The binder, a nanobody, covers a patch of strands and connecting loops, bordered by helices, on a YdhG-like domain-containing protein from Bacillota. Every structure and binding outcome here is computed, and none is measured.

Target sequence: MVKTTYRTIQDYVQGCDEEYRGRIQDILSICRELVPDAEEKISWGLPTFLYHGYLVQVGQCKGYIGFYPGDDAIREFQEELASYKCTKTAIHLPLHEKLPLALIRRILIFCKEYNETHD

Starting nanobody: QVQLQESGGGLVQAGGSLRLSCATSTHTSRLFDMAWFRQAPGKEREFVAVLNSFRGLTDYANSVKNRFTISRDNAKNTVYLQMNSLKPEDTAVYYCAASTSPDTSTSPSEYDNWGQGTQVTVSS

Modelled complex:
């Protein structure tokens, strides 16, 4: 089912297809800027940030970057996410479109504050 | 602290089915990984199935793959193990476990919340 072929987030990123690497690094950089105390690990095959619980996962998918901030965040931002494909837990960020970095930042701030007040 | 309570165990003939339930004291979407383990007499506790709460991904021990299914009902705060095509070697005490970390470990030592167990006995 899920397999982990990488031990670190750095190794995961180096194993990504070239066209994904910069985009994933941009998202990782925002996570590290906003939540410098977060624990980083690979969980269920993906880069994972933990901060007072689950914060976010991110990874390469076929044709898009999967951004997984959790269902509370997706519900909170549903109007701003209307132009993206979403599942209950995933936001699909198309590979050949500009990343919505300002929106990603706002979502991560929400997740950080949510975890701080619910832990 | 999470409280877990298993139910649904019993005696069943080989080839039969049972469904185990694990009621939790907290909303299942707030737990990281939920798992089933089992322990036969004289053996160590072994991994059966795991479900990741945040993405809904599942994994199974090879010995039960395609016969057992782990699932959840968030409205009822309950995780299930549907056991089909049961064999005498499935006889064991089955335990529900929950992790407060998003690890995908199949090791019992990675789980810090456990139920009391429910006996499953499969007669030949």
């Amino acid at each position: 089912m899920v397999k982990t072929t990488y031990r670190t987030i750095q190794d995961y990123v180096q194993g990504c297809d070239e066209e994904y690497r910069g985009r994933i690094q941009d998202i990782l950089s925002i996570c590290r800027e906003l939540v410098p105390d977060a624990e980083e690990k690979i969980s269920w095959g993906l880069p994972t940030f933990l901060y007072h619980g689950y914060l976010v996962q991110v990874g390469q998918c076929k044709g898009y970057i999967g951004f997984y901030p959790g269902d509370d965040a997706i519900r909170e931002f549903q109007e701003e996410l209307a132009s993206y494909k979403c599942t209950k837990t995933a936001i699909h960020l198309p590979l050949h479109e500009k990343l919505p970095l300002a929106l990603i930042r706002r979502i991560l701030i929400f997740c950080k504050e949510y975890n701080e007040t619910h832990d | 602290q999470v409280q877990l309570q298993e139910s649904g165990g019993g005696l069943v003939q080989a080839g039969g089915s049972l469904r185990l339930s694990c009621a939790t004291s907290t909303h299942t979407s707030r737990l990281f990984d939920m798992a089933w383990f089992r322990q036969a007499p004289g053996k160590e506790r072994e991994f059966v199935a795991v479900l990741n709460s945040f993405r809904g991904l599942t994994d199974y021990a090879n010995s039960v793959k395609n016969r057992f299914t782990i699932s959840r009902d968030n409205a009822k705060n309950t995780v299930y193990l549907q056991m089909n095509s049961l064999k005498p070697e499935d006889t064991a005490v089955y335990y529900c476990a929950a992790s407060t970390s998003p690890d995908t470990s199949t090791s019992p030592s990675e789980y810090d919340n456990w139920g009391q167990g429910t006996q499953v006995t499969v007669s030949s």

Residues are numbered sequentially along each chain, without an antibody numbering scheme.

## Round 1: position 52

The swap p.Asn52Lys replaces a small CDR2 amide that rests against the target's Trp44. It is predicted to weaken binding sharply compared with the starting design. The variant cannot be placed reliably, so the reason is an inference: a long, charged side chain may not fit beside the indole ring.

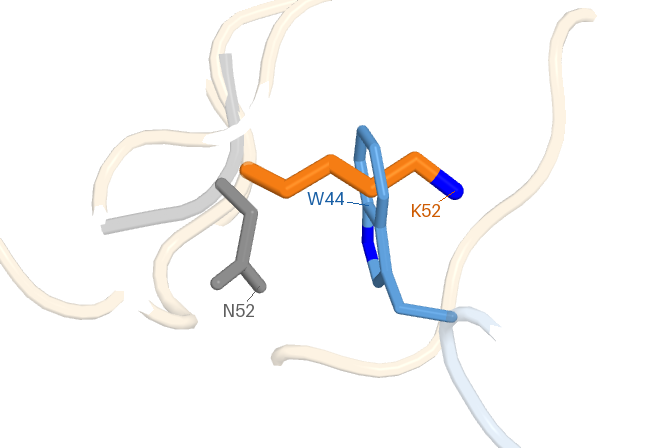
The p.Asn52Lys variant laid onto the earlier pose near target Trp44, with the old side chain gray, the new one orange and target residues blue. Here and below, any dashes link polar atoms that lie close in one sampled model; only those that persist from model to model count as bonds in the text.

## Round 2: position 102

In CDR3, p.Pro102Thr removes a proline that lies against target Leu50 and hydrogen-bonds through its backbone to target Ser43. Predicted binding is essentially unchanged, and the starting design stays the running best. Threonine only grazes target Lys41, but binder Thr104 gains a hydrogen bond to target Trp44 and, with binder Thr106, meets target Met1. These gains may offset the loss.

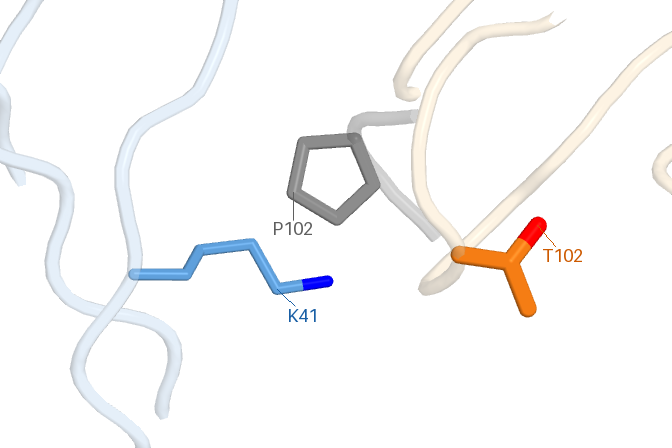
The p.Pro102Thr swap near target Lys41, with the old binder laid onto the new pose.

## Round 3: positions 33, 50 and 54

This round combines p.Asp33Ile, p.Val50Pro and p.Phe54His. Binder Asp33 hydrogen-bonds to target Trp44, both it and Val50 press against that ring, and binder Phe54 contacts target Tyr54. The calculation strongly disfavors the set, and no dependable pose emerges. Isoleucine loses the hydrogen-bonding group and proline could distort a strand, but the effects cannot be separated.

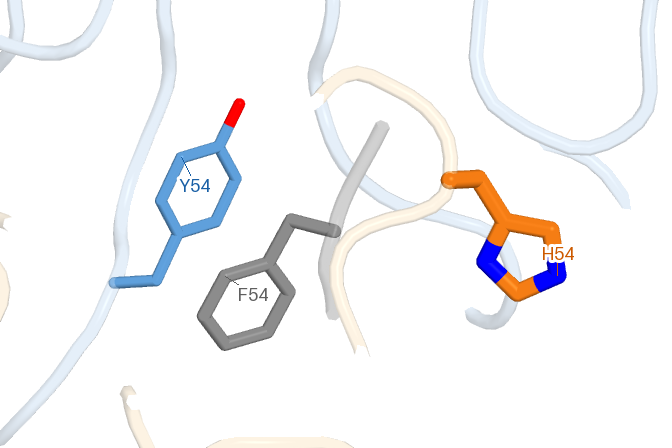
The p.Phe54His swap near target Tyr54, with the variant laid onto the earlier pose.

## Round 4: position 33

On its own, p.Asp33His exchanges the carboxylate bonded to target Trp44 for an imidazole. This is expected to reduce affinity, and the binder's placement becomes uncertain. A compact acceptor probably suits the indole NH better than a bulkier ring does.

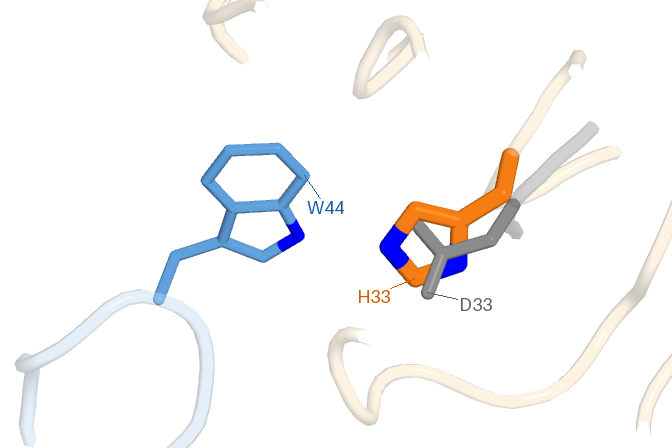
The p.Asp33His swap beside target Trp44.

## Round 5: positions 33, 54 and 103

The swaps p.Asp33Asn, p.Phe54Tyr and p.Asp103Tyr alter, respectively, the hydrogen bond to target Trp44, the packing on target Tyr54 and a salt bridge to target Lys41. Predicted binding falls steeply, with no trustworthy complex to inspect. Losing both negative charges is a plausible cause, though the added hydroxyl at binder position 54 could contribute.

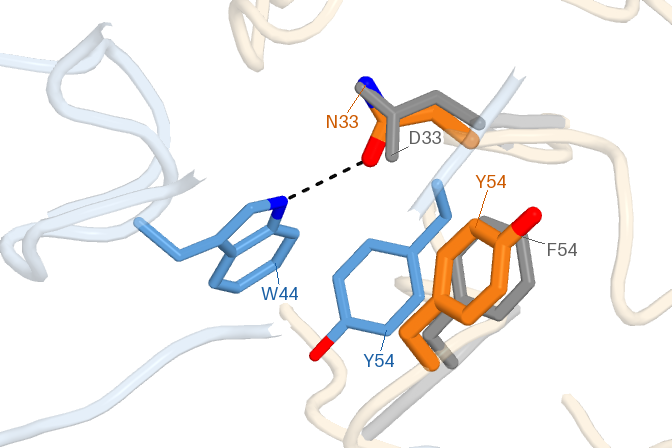
The p.Phe54Tyr and p.Asp33Asn swaps with target Trp44 and Tyr54.

## Round 6: position 52

With p.Asn52Met, the amide against target Trp44 becomes a flexible, nonpolar chain. The calculation heavily disfavors it and finds no convincing pose. Since uncharged methionine fares as poorly as lysine, excess length or loss of the amide seems a better explanation than charge.

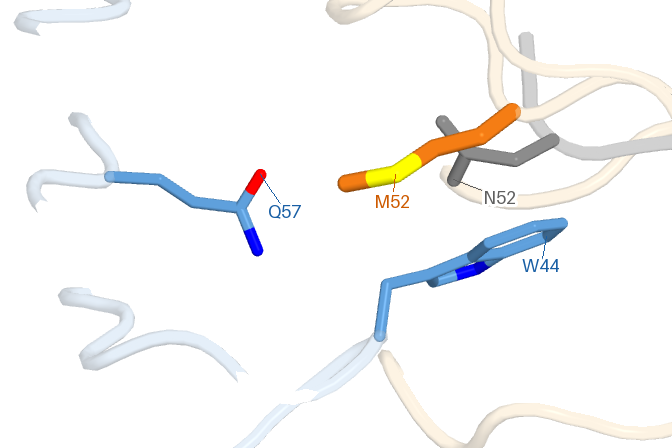
The p.Asn52Met swap with target Trp44 and Gln57.

## Round 7: positions 52, 57 and 104

Next come p.Asn52Ser, p.Leu57Ile and p.Thr104Ile. The binder's Asn52 and Leu57 lean on target Trp44, while its Thr104 only brushes it. Affinity is expected to drop greatly, and the pose is unresolved. Serine is small, so the asparagine itself may matter, although either new branched side chain could also disturb the fit around the tryptophan.

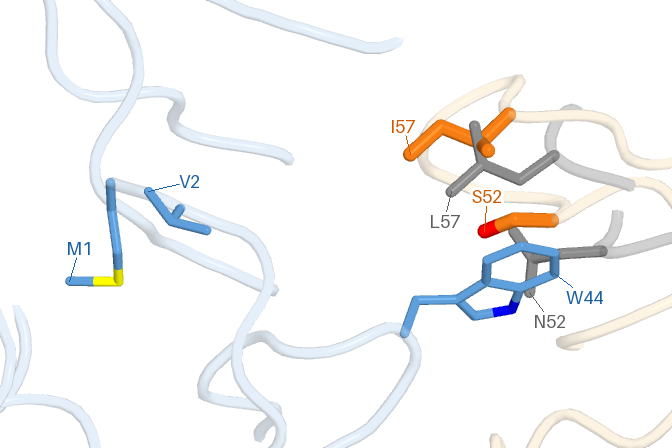
The p.Leu57Ile and p.Asn52Ser swaps with target Met1, Val2 and Trp44.

## Round 8: position 58

The swap p.Thr58Ile changes a CDR2 residue in only glancing contact with target Met1 and Trp44. It is predicted to weaken binding. Isoleucine finds no lasting partner, although binder Pro102 gains packing on target Ser43. The contacts do not readily explain the loss.

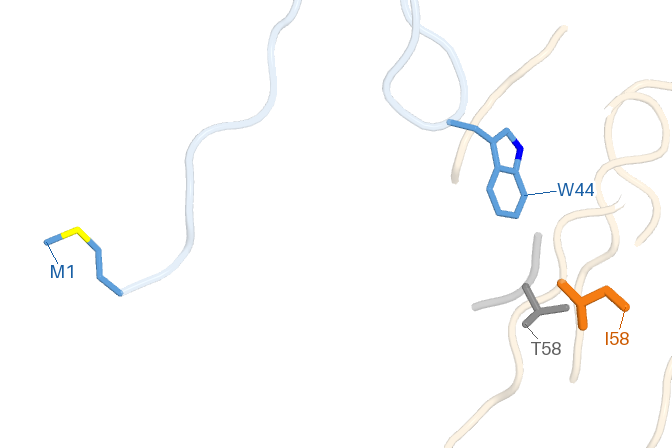
The p.Thr58Ile swap with target Met1 and Trp44.

## Round 9: position 30

In CDR1, p.Arg30Leu removes a side chain that hydrogen-bonds to the backbone of target His118. The calculation disfavors it, leaving the pose in doubt and the starting design still the running best. Leucine cannot make that bond, which suggests that this position needs a polar group.

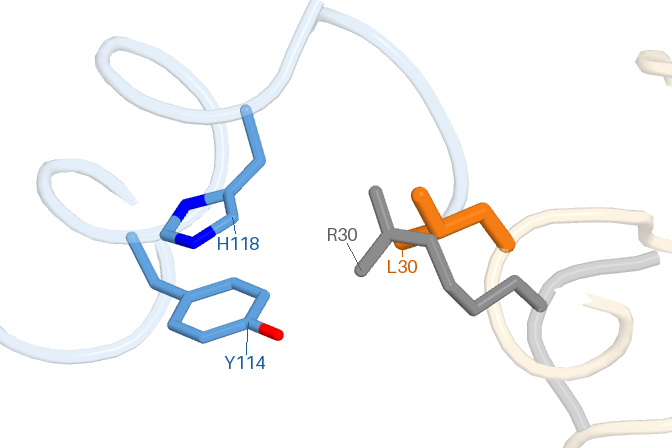
The p.Arg30Leu swap with target Tyr114 and His118.

## Round 10: positions 28, 53 and 102

This round joins p.Thr28Arg, p.Ser53Trp and p.Pro102Gly. Binder Thr28 and Ser53 have no stable target partners, while Pro102 contacts target Ser43 and Leu50. The combination is predicted to strengthen binding and becomes the running best.

Binder Arg28 forms a salt bridge with target Asp72, despite the like charge of target Arg75 nearby. Binder His27 now hydrogen-bonds to target Tyr114 and lies against it and His118. The new tryptophan makes no consistent contact, and the glycine just skims target Lys41 and Ser43. CDR1's added grip may explain the gain, but no swap is isolated.

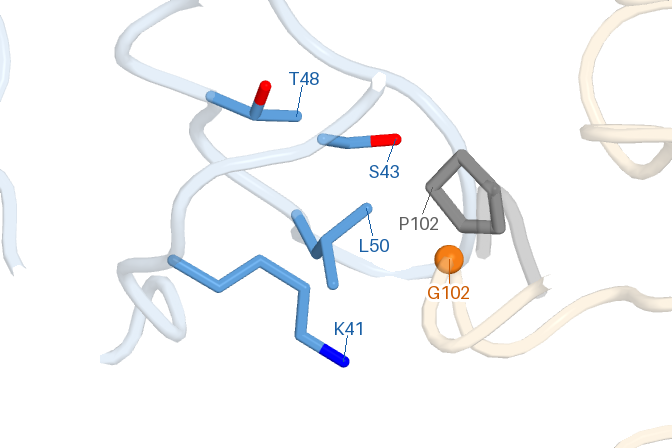
The p.Pro102Gly swap with target Lys41, Ser43, Thr48 and Leu50.

## Round 11: positions 28, 29 and 101

The swaps are p.Arg28Tyr, p.Ser29Gly and p.Ser101Phe. Binder Arg28 pairs with target Asp72, Ser29 touches target Tyr114 and shares a backbone hydrogen bond with target Tyr54, and Ser101 bonds through its backbone to target Lys41. Together they are expected to reduce affinity relative to the running best.

The pose moves, the new tyrosine and glycine disengage, and the phenylalanine hardly reaches target Leu50 and Gly53. Binder His27 also loses its hold. Binder Arg30 gains contacts with target Tyr54, Pro69 and Tyr114, apparently too little to compensate.

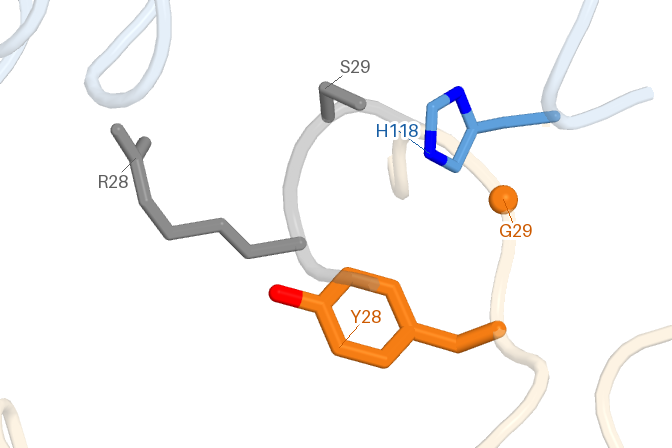
The p.Arg28Tyr and p.Ser29Gly swaps near target His118, with the old binder laid onto the new pose.

## Round 12: position 54

The single swap p.Phe54Leu trims the binder ring that lies against target Tyr54. It is predicted to strengthen binding greatly and is carried forward as the running best.

Leucine keeps that contact and adds target Gln57 as the nanobody settles into a new position. Binder His27 releases target Tyr114 and His118, while binder Arg28 engages Tyr114 and binder Thr26 hydrogen-bonds to target Asp119. A smaller, branched hydrophobe probably lets the whole binder seat better.

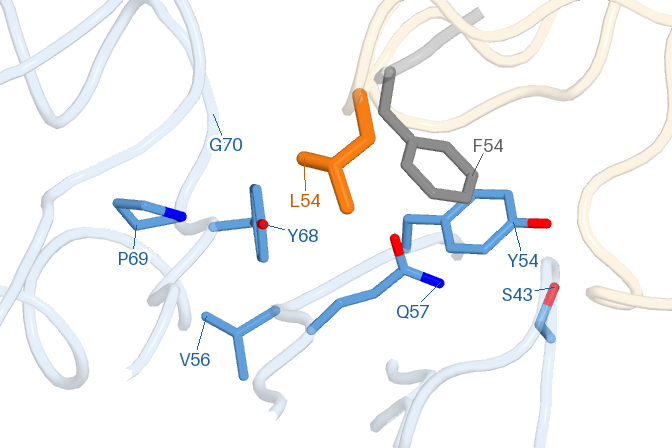
The p.Phe54Leu swap with target Ser43, Tyr54, Val56, Gln57, Tyr68, Pro69 and Gly70.

## Round 13: positions 28, 33 and 53

Here p.Arg28Tyr accompanies p.Asp33Trp and p.Trp53Gln. Binder Arg28 now forms a salt bridge with target Asp119 and bonds to the backbone of target Tyr114 and Thr117. Binder Asp33 hydrogen-bonds to target Trp44 and Tyr54, and Trp53 has no regular partner. The set is strongly disfavored by the calculation, and no credible pose remains. Replacing two well-connected charged residues with large rings is the likely cause, though individual shares are unknown.

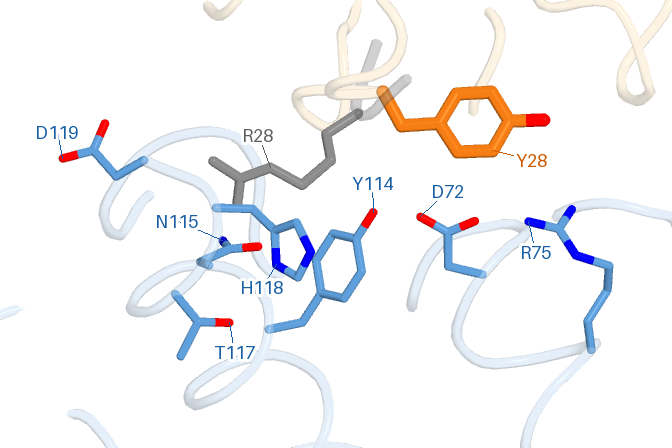
The p.Arg28Tyr swap with target Asp72, Arg75, Tyr114, Asn115, Thr117, His118 and Asp119.

## Round 14: positions 30, 32 and 99

This round makes p.Arg30His, p.Phe32Ala and p.Ser99Ala. Binder Arg30 hydrogen-bonds to target Asn115 and the backbone of target Tyr54, Leu55 and Pro69, and rests on target Tyr114. Binder Phe32 only grazes target Tyr54, and Ser99 has no persistent contact. The swaps are expected to enhance affinity, giving a new running best.

Binder His30 hydrogen-bonds to target Asp72, keeping a polar role that leucine could not fill, while the alanines add no contacts. Binder Arg28 leaves target Tyr114 for the backbone of target His52, and binder Thr26 releases target Asp119. Binder Leu31 meets target Gly53, and framework Asn74 bonds to target Asp71. Smaller side chains may let CDR1 rearrange, but the credit belongs to the set.

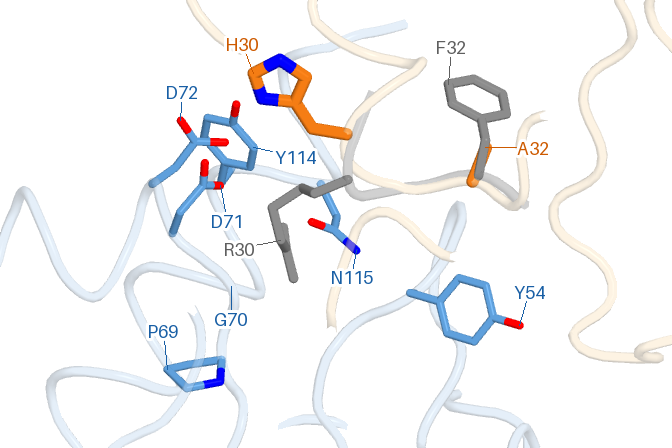
The p.Arg30His and p.Phe32Ala swaps with target Tyr54, Pro69, Gly70, Asp71, Asp72, Tyr114 and Asn115.

## Round 15: positions 54, 57 and 102

The swaps are p.Leu54Phe, p.Leu57Asp and p.Gly102Ala. Binder Leu54 nestles among target Tyr54, Val56, Gln57 and Gly70, binder Leu57 lies on target Trp44, and Gly102 has a backbone hydrogen bond to target Ser43. The combination is predicted to weaken binding and is not kept.

Phenylalanine touches more of the target, aspartate stays against Trp44, and alanine loses contact, though binder Ser101 picks up target Ser43. Hydrogen bonds from binder His30 to target Asp72 and from binder Arg55 to the target Trp44 backbone disappear. Broader packing does not guarantee a gain: the ring may displace its neighbors, or the carboxylate may suit the indole poorly.

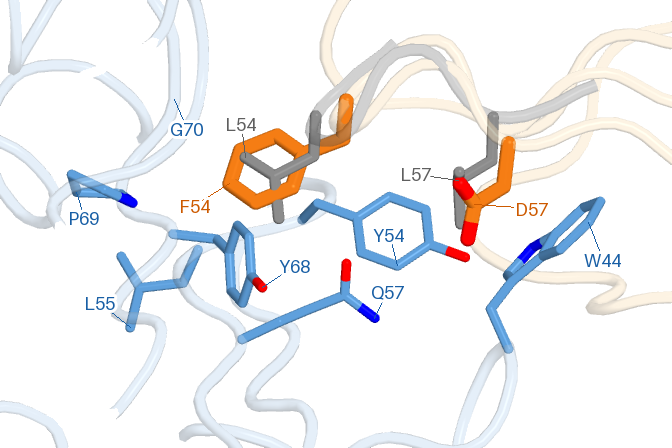
The p.Leu54Phe and p.Leu57Asp swaps with target Trp44, Tyr54, Leu55, Gln57, Tyr68, Pro69 and Gly70.

## The overall best

The round 14 design carries p.Thr28Arg, p.Arg30His, p.Phe32Ala, p.Ser53Trp, p.Phe54Leu, p.Ser99Ala and p.Pro102Gly. It is predicted to bind far more strongly than the start, with a confidently modelled interface.

Final nanobody: QVQLQESGGGLVQAGGSLRLSCATSTHRSHLADMAWFRQAPGKEREFVAVLNWLRGLTDYANSVKNRFTISRDNAKNTVYLQMNSLKPEDTAVYYCAAATSGDTSTSPSEYDNWGQGTQVTVSS

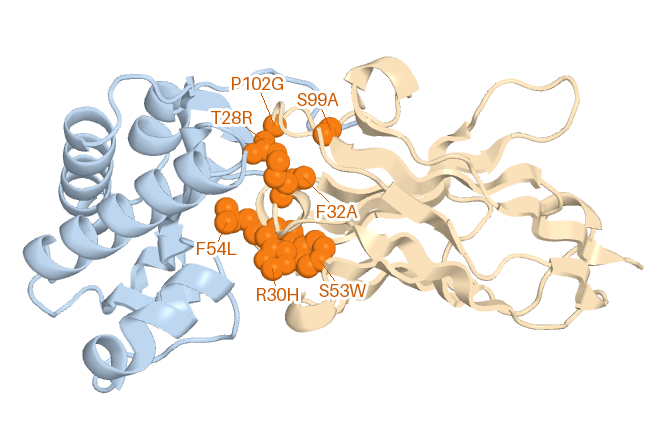
The whole final complex, with the target pale blue, the binder pale orange and side chains that differ from the start as orange spheres.

## What this target wants

The predictions favor a close fit around target Trp44, made by binder Asp33, Val50, Asn52, Leu57 and Thr104. Binder Arg55 bonds to that tryptophan's backbone and to target Gln57. Keep the short carboxylate at binder position 33, which also bonds to target Tyr54, and the small amide at 52: every variant replacing either is disfavored.

Beside target Tyr54, the calculation prefers leucine to phenylalanine at binder position 54, the best-isolated gain. In CDR1, the favored design has Arg28 reaching the target's His52 backbone, polar His30 facing target Asp72, and hydrophobic Leu31 against target Gly53 and Tyr114. In CDR3, it uses the backbone of Ser101 and Gly102 to meet target Lys41 and Ser43, and Asp103 to pair with Lys41.

The predictions argue against long side chains at binder position 52, rings at 33, leucine at 30 and isoleucine at 58. Tyrosine at 28 or 103 and aspartate at 57 also warrant caution, though they appear only within disfavored combinations.